Target: a viral tail assembly chaperone.

Target sequence: MAGVIDNVKAHFDSQEVKILDVPEWGDEEGPLKIYVKPLTLAESKRLYKMATNSDLEVMVNAIILKALDKDGKNLFTIADKPDFMHKADVGVISLVAADILGSIPSEDAEKF

Starting nanobody (VHH), numbered sequentially along the chain: QVQLQESGGGLVQAGGSLRLSCAASRSIDGVKVLNWYRQPPGMQRELVATITDGGLTLYADSVKGRFTISRDRARNTVYLQMNSLKPEDTGVYYCNAITRPRGATSSTEYWGQGTQVTVSS

Co-folded model of the target and the binder:
Amino acid sequence: MAGVIDNVKAHFDSQEVKILDVPEWGDEEGPLKIYVKPLTLAESKRLYKMATNSDLEVMVNAIILKALDKDGKNLFTIADKPDFMHKADVGVISLVAADILGSIPSEDAEKF
Amino acid sequence: QVQLQESGGGLVQAGGSLRLSCAASRSIDGVKVLNWYRQPPGMQRELVATITDGGLTLYADSVKGRFTISRDRARNTVYLQMNSLKPEDTGVYYCNAITRPRGATSSTEYWGQGTQVTVSS
């Protein structure tokens, strides 16, 4: 007999994959497209655990863990972390990470 | 058009507090991130604090526990409460908003002109 947990899993599986356009990391063919699946609780816990020295590392950890190509493969690896920390534009990092970390969709939240 | 303006800087003794404000001249749609940066004398500008449109706050290690970023949506204002100030906190503090309106393929950044914070020993 199926339990209510199957409904929880079905809802999660029905959620759309986000597509983020990142022109700053693109090339002559267009912006980099980043595919992002919904964030799980386990992933959220891991992102913070991996940020051992600074909260700002959470942004980079989110990109490394969650940014996928169109085939569902990670675009980056942990080996890329020093380059993100030292040789990437902080503004672009913060923008991409905000989208990955799951801003709650609200027009009021997007207004300043 | 849209302008960001910082205020609240000044001279303060070590251990003191300041609250910086950054006001937008009008509401900005599509804000994804609001940041405070600082530029210490003779050094490059560095990120100090971030607040995302989802309410997540993140801090540079050097200020965590002493600084608090917050926003007042009704007043189109972001704040930086700076406590337990140290001489190394001296610098020009800049407000930054990064937007990507729905449907946009690029982001737009807004910067304030900066406000000087000087912490004497």

All structures and outcomes here were computed predictions, and none was confirmed by experiment.

Candidate 1 combined p.Leu34Ile, p.Leu58Val and p.Ser106Asp in the binder, and it ranked lower than the starting sequence, which remained the working design. Binder Leu34 in CDR1 had rested against target Phe112, and Leu58 in CDR2 against the target's helical Asp55, Val58 and Met59. Ser106 in CDR3 had no stable partner. The variant could not be placed reliably on the target. Branching closer to the backbone may have spoiled the fit of either leucine site, but no substitution was isolated.

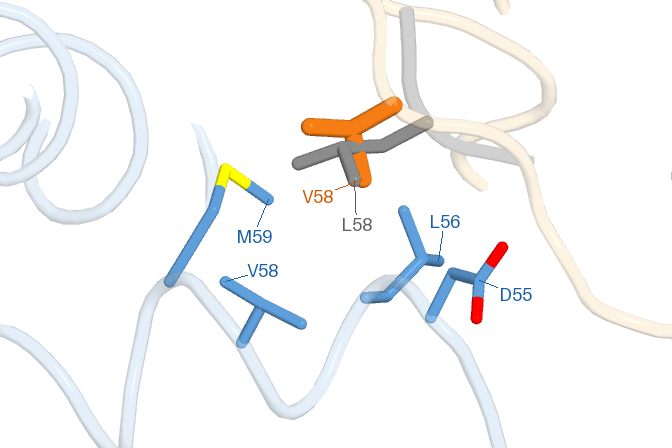
Binder p.Leu58Val, with the old side chain in gray, the new one in orange and target Asp55, Leu56, Val58 and Met59 in blue. Each close-up shows one of several predicted models, with close polar atoms joined by dashes; the text follows the consensus of the predictions, so the two can differ.

Candidate 2, with p.Ser27Tyr and p.Gly30Asp in CDR1, ranked about level with the working design and was not kept. Binder Ser27 had only grazed target Phe112, and the tyrosine found no lasting contact. Binder Gly30 had formed a backbone hydrogen bond with target Glu110, which the aspartate lacked. That bond therefore appeared dispensable in this setting.

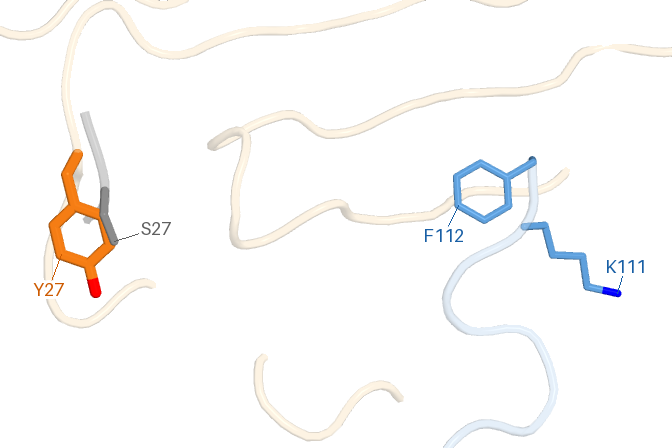
Binder p.Ser27Tyr with target Lys111 and Phe112.

Candidate 3 carried p.Val33Tyr and p.Gly54Asn and ranked far lower. Binder Val33 in CDR1 had sat against Ser94 on a target helix, while Gly54 in CDR2 had brushed target Ser103 and Ile104. No dependable binding arrangement emerged afterward. A tyrosine ring may have been too bulky for the valine's place, although the asparagine could also have contributed.

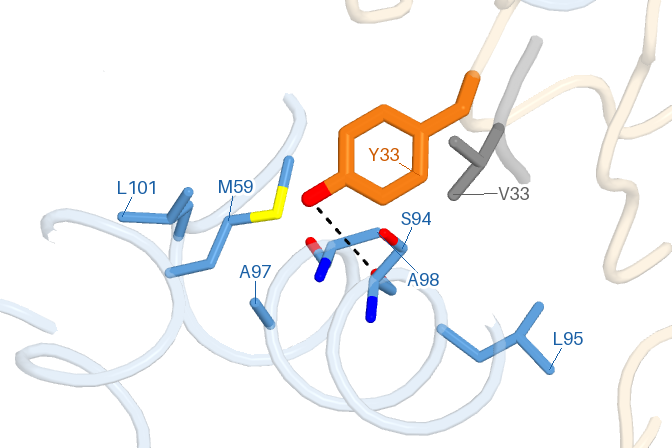
Binder p.Val33Tyr with target Met59, Ser94, Leu95 and Ala98.

With p.Val33Asn and p.Leu58Asn, candidate 4 ranked far lower than the working design. Binder Val33 had met target Ser94, and binder Leu58 had covered target Val58 and Met59; their replacements could not be located with confidence. An amide is costly to bury without hydrogen-bond partners, so the loss of nonpolar packing was a plausible cause.

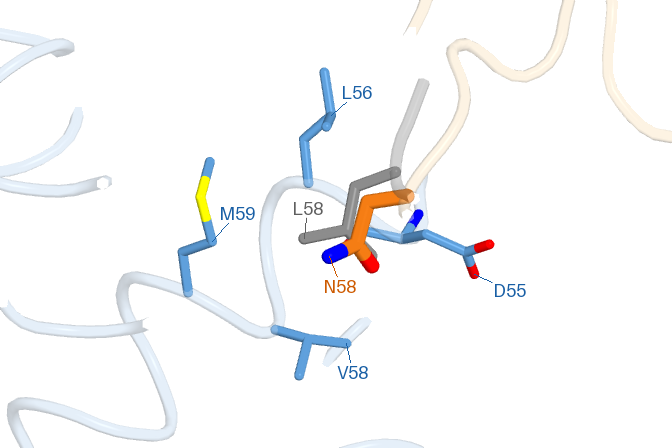
Binder p.Leu58Asn with target Asp55, Leu56, Val58 and Met59.

Candidate 5 introduced p.Arg26Asn, p.Thr52Ala and p.Leu58Ile, and it ranked much lower. Binder Arg26 in CDR1 had scarcely reached target Phe112, whereas Thr52 in CDR2 had leaned on target Ala98. The new complex was too uncertain to read. Alanine may have left a gap over Ala98, and isoleucine, though as hydrophobic as leucine, may have had an unsuitable shape for the patch around target Met59.

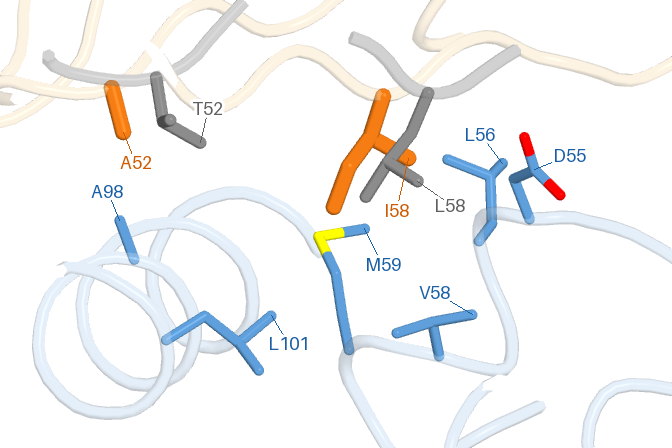
Binder p.Leu58Ile and p.Thr52Ala with target Asp55, Val58, Met59 and Ala98.

The substitutions p.Asp53Asn, p.Arg100Gly and p.Arg102Lys left candidate 6 ranked far lower. Binder Asp53 in CDR2 had lain near the like-charged target Glu110. In CDR3, Arg100 had donated a hydrogen bond to the backbone of target Asp21, and Arg102 had skimmed target Glu110. No reliable placement remained. Neutralizing the aspartate should have eased repulsion, so suspicion fell more on glycine, which removed the Arg100 side chain and could have loosened the loop.

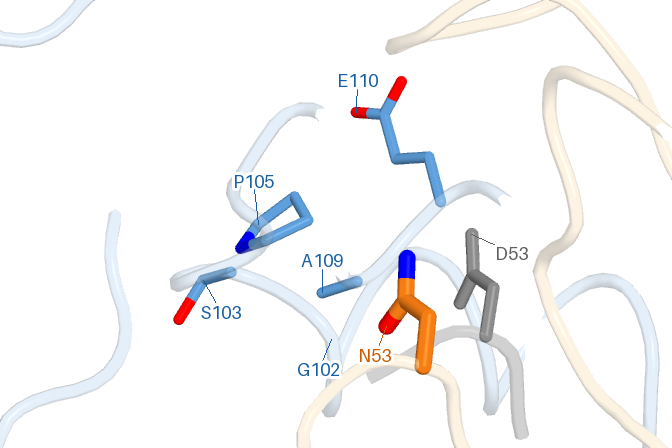
Binder p.Asp53Asn with target Gly102, Pro105, Ala109 and Glu110.

Candidate 7 joined p.Ser27Gly, p.Leu58Arg and p.Arg102Gln and also ranked far lower. Binder Ser27 and Arg102 had made only glancing contacts, with target Phe112 and Glu110 respectively. Arginine at binder position 58 could in principle have paired with target Asp55, but the prediction gave no trustworthy arrangement. A charge over the nonpolar target Val58 and Met59 seemed the likeliest difficulty.

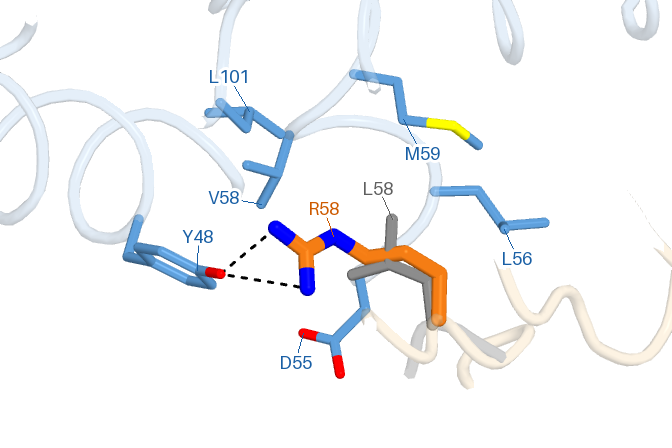
Binder p.Leu58Arg with target Tyr48, Asp55, Val58 and Met59.

For candidate 8, p.Val31Leu and p.Tyr59Arg left the rank essentially unchanged, and neither was retained. In CDR1, Leu31 kept the valine's contact with target Phe112 but lost its backbone hydrogen bond to target Glu110. In CDR2, Arg59 stayed at the fringe of target Ser54, Asp55 and Leu56, as the tyrosine had. Binder Val33 gained packing against target Leu95, so small gains and losses may have balanced.

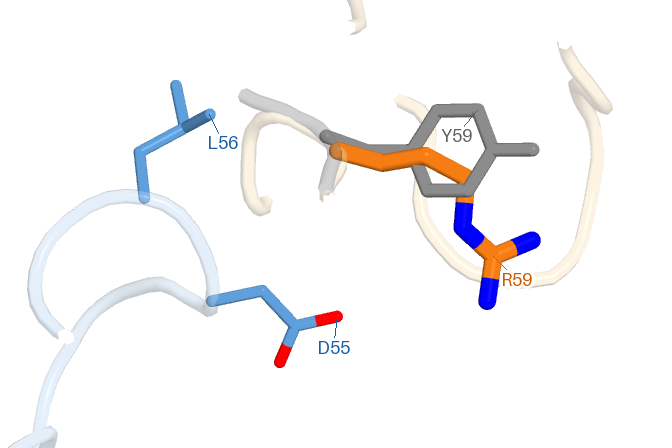
Binder p.Tyr59Arg with target Asp55 and Leu56.

Candidate 9 paired p.Gly30Asp with p.Tyr59Pro and ranked lower. Binder Gly30 had bonded to the backbone of target Glu110 and binder Tyr59 had been peripheral, but the new contacts were unresolved. Since Asp30 and Arg59 had each been tolerated in other combinations, proline was the more likely cause. Its ring restricts the backbone and might have distorted the stretch beside binder Leu58.

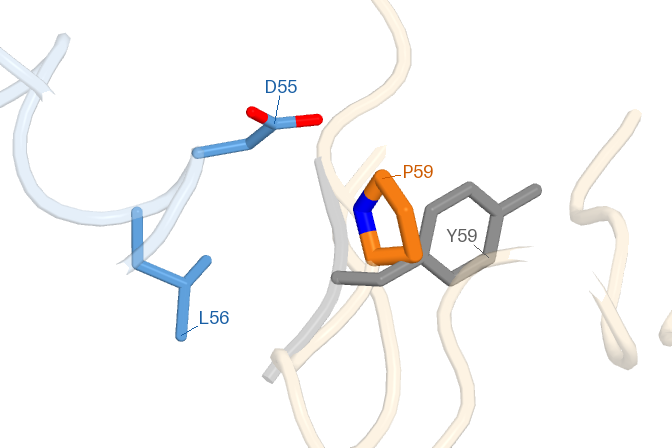
Binder p.Tyr59Pro with target Asp55 and Leu56.

Candidate 10, carrying p.Leu34Lys and p.Thr57Ser, ranked higher and became the working design. Binder Lys34 preserved the leucine's contact with target Phe112 and added packing and a salt bridge with target Glu110. Lysine's hydrocarbon stem and charged tip plausibly suited this aromatic and acidic pair. Ser57 in CDR2 lightly touched target Asp55, where threonine had had no regular partner. Salt bridges also appeared from binder Asp29 to target Lys111 and from binder Arg71 and Arg73 to target Glu110. The gain could not be assigned to either substitution alone.

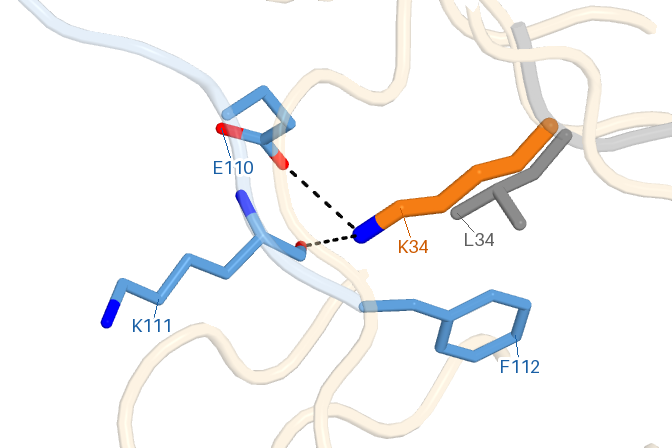
Binder p.Leu34Lys with target Glu110, Lys111 and Phe112.

Adding p.Thr50Ile and p.Ser106Trp gave candidate 11, which ranked about the same as the new working design and was set aside. Thr50 in CDR2 had just reached target Leu56 and Met59, and isoleucine settled more fully against Met59. Binder Trp106, like the serine, only grazed target Pro23, while binder Thr105 gained contact with target Asp21. The contacts did not explain why the extra packing brought no benefit.

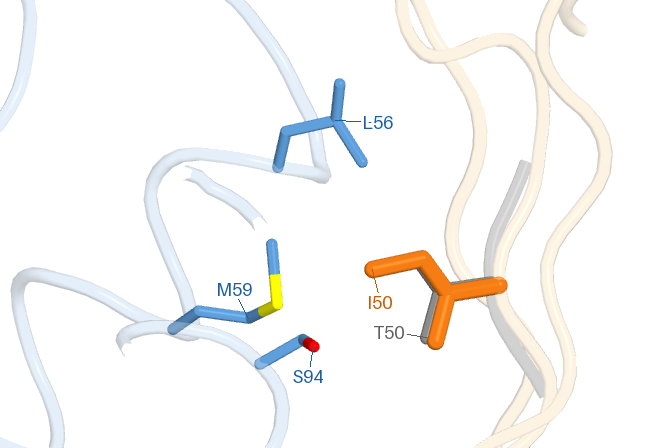
Binder p.Thr50Ile with target Leu56, Met59 and Ser94.

Candidate 12 contained p.Thr50Ala and p.Ala97Val and ranked far lower. Binder Ala50 lost the threonine's faint contacts. In CDR3, Ala97 had lain against target Phe112, but valine did not, and framework Leu4, Cys22 and Ala24 lost that ring too. New contact between binder Tyr37 and target Val90 did not compensate. The larger valine may have crowded the phenylalanine out of its pocket.

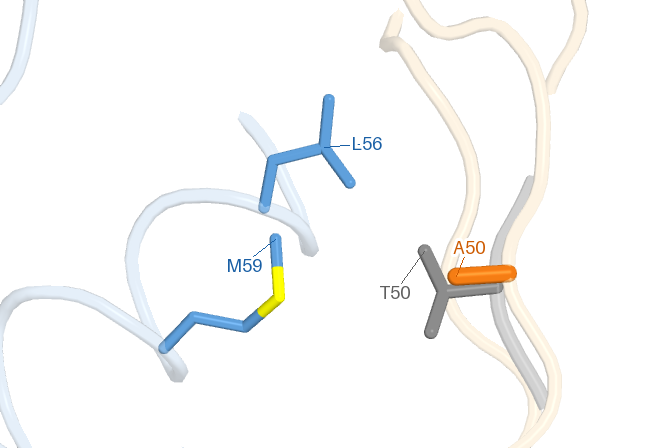
Binder p.Thr50Ala with target Leu56 and Met59.

In candidate 13, CDR2 received p.Asp53Glu, p.Leu56Tyr and p.Leu58Val, and the result ranked much lower. Binder Asp53 had contacted target Glu110, binder Leu56 had met target Leu101, and binder Leu58 had covered target Asp55 and Met59. The variant had no well-defined position on the target. Glutamate kept a negative charge at an acidic site while both leucines changed shape, and any of these could have mattered.

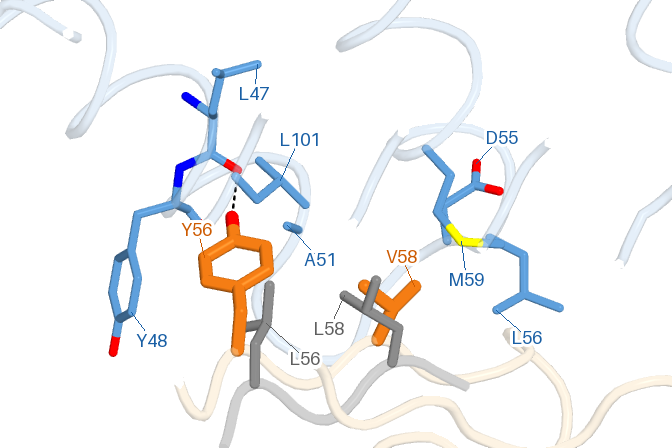
Binder p.Leu58Val and p.Leu56Tyr with target Tyr48, Asp55, Met59 and Leu101.

Candidate 14 brought together p.Asp29Arg, p.Asp53Asn and p.Gly54Val; it ranked higher, and all three were carried forward. In CDR1, Arg29 formed a salt bridge with target Glu107 in place of the aspartate's bridge to target Lys111. Binder Asn53 hydrogen-bonded to target Glu110, as an amide donor can, and binder Val54 reached the nonpolar target Leu101, where glycine had made no steady contact. The binder also shifted: its Lys32 took over the Glu110 salt bridge from Lys34 and pressed against target Asp99, and its Leu56 met target Asp55. Credit belonged to the combination, though the result suggested that Asn53 had not been the main problem in candidate 6.

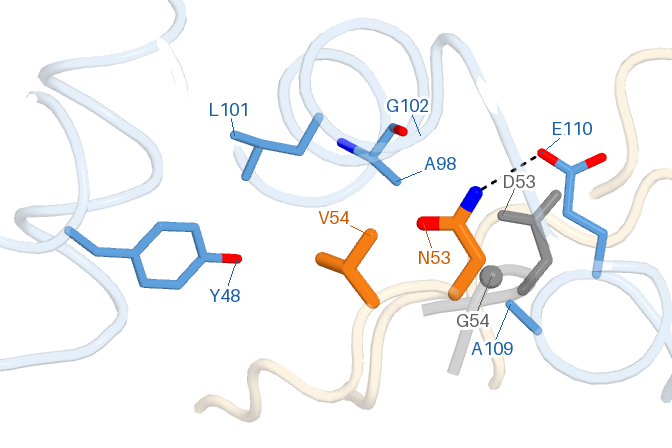
Binder p.Asp53Asn and p.Gly54Val with target Ala98, Leu101, Gly102 and Glu110.

With p.Thr50Ile and p.Tyr59Ile, candidate 15 ranked higher and replaced the working design. Binder Thr50 had only brushed target Ser94, whereas isoleucine fitted against both Val90 and Ser94. Binder position 59 had no consistent partner before or after. Framework Asn76, Val78 and Cys95 gained contact with target Phe112, while binder Lys34 lost a hydrogen bond to the backbone of target Lys111. Ile50 had brought no gain in candidate 11, so either the shifted binder offered it a better nonpolar surface or the accompanying substitutions made the difference.

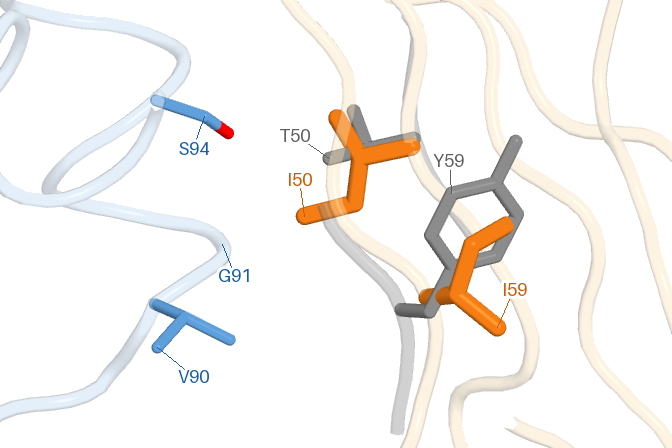
Binder p.Thr50Ile and p.Tyr59Ile with target Val90, Gly91 and Ser94.

Candidate 16, with p.Ile28His, p.Arg102Gln and p.Ser106Trp, ranked on a par with the working design and was not adopted. Ile28 in CDR1 had held target Phe112 through packing and a backbone hydrogen bond, and histidine kept neither. The ring left binder Leu4, Cys22 and Ala24 for binder Ile51 and Asn53. In CDR3, Gln102 met target Ile104 where arginine had grazed target Pro105, and Trp106 gave up the serine's hydrogen bond to target Asp21. These exchanges may have roughly cancelled.

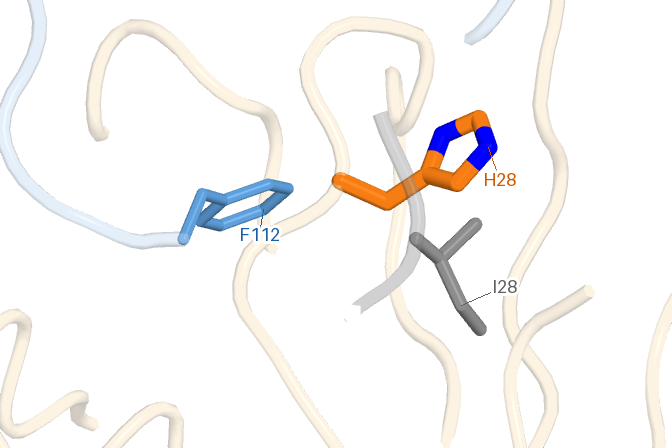
Binder p.Ile28His with target Phe112.

The best design overall was candidate 15, which ranked far higher than the start and had a confidently predicted interface. It carried p.Asp29Arg, p.Leu34Lys, p.Thr50Ile, p.Asp53Asn, p.Gly54Val, p.Thr57Ser and p.Tyr59Ile.

Final sequence: QVQLQESGGGLVQAGGSLRLSCAASRSIRGVKVKNWYRQPPGMQRELVAIITNVGLSLIADSVKGRFTISRDRARNTVYLQMNSLKPEDTGVYYCNAITRPRGATSSTEYWGQGTQVTVSS

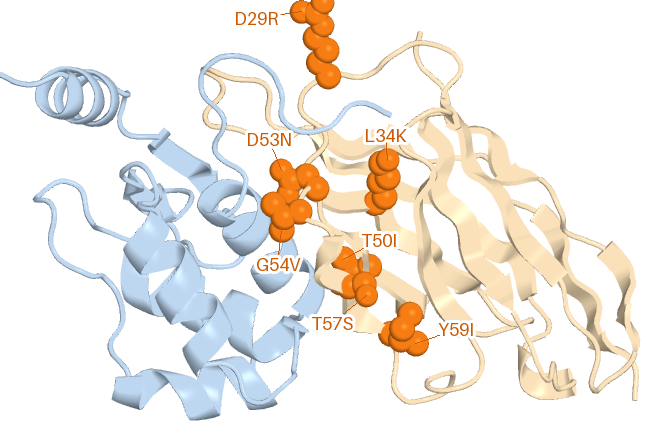
The whole final complex, with the target in pale blue, the binder in pale orange and the side chains that differ from the start as orange spheres.

The predictions favored a binder that enclosed target Phe112 in a largely nonpolar pocket, built from framework residues together with Ile28, Val31, Lys34 and a small Ala97. Against the target helices, they favored mostly aliphatic side chains: binder Val33 on Ser94 and Leu95, Ile50 on Val90, Thr52 on Ala98, Val54 on Leu101, and Leu56 and Leu58 around Met59. The target's acidic residues were best met by positive or neutral polar groups, with binder Lys32 and Arg100 at Asp99, Asn53 at Glu110, and Thr105 and Ser106 at Asp21.

Every candidate that replaced binder Leu58 or Val33 ranked lower, even when the change at position 58 was conservative. The predictions also disfavored combinations that put valine at binder position 97, proline at 59 or glycine at 100. Because substitutions always came in groups, each of these preferences remained an inference.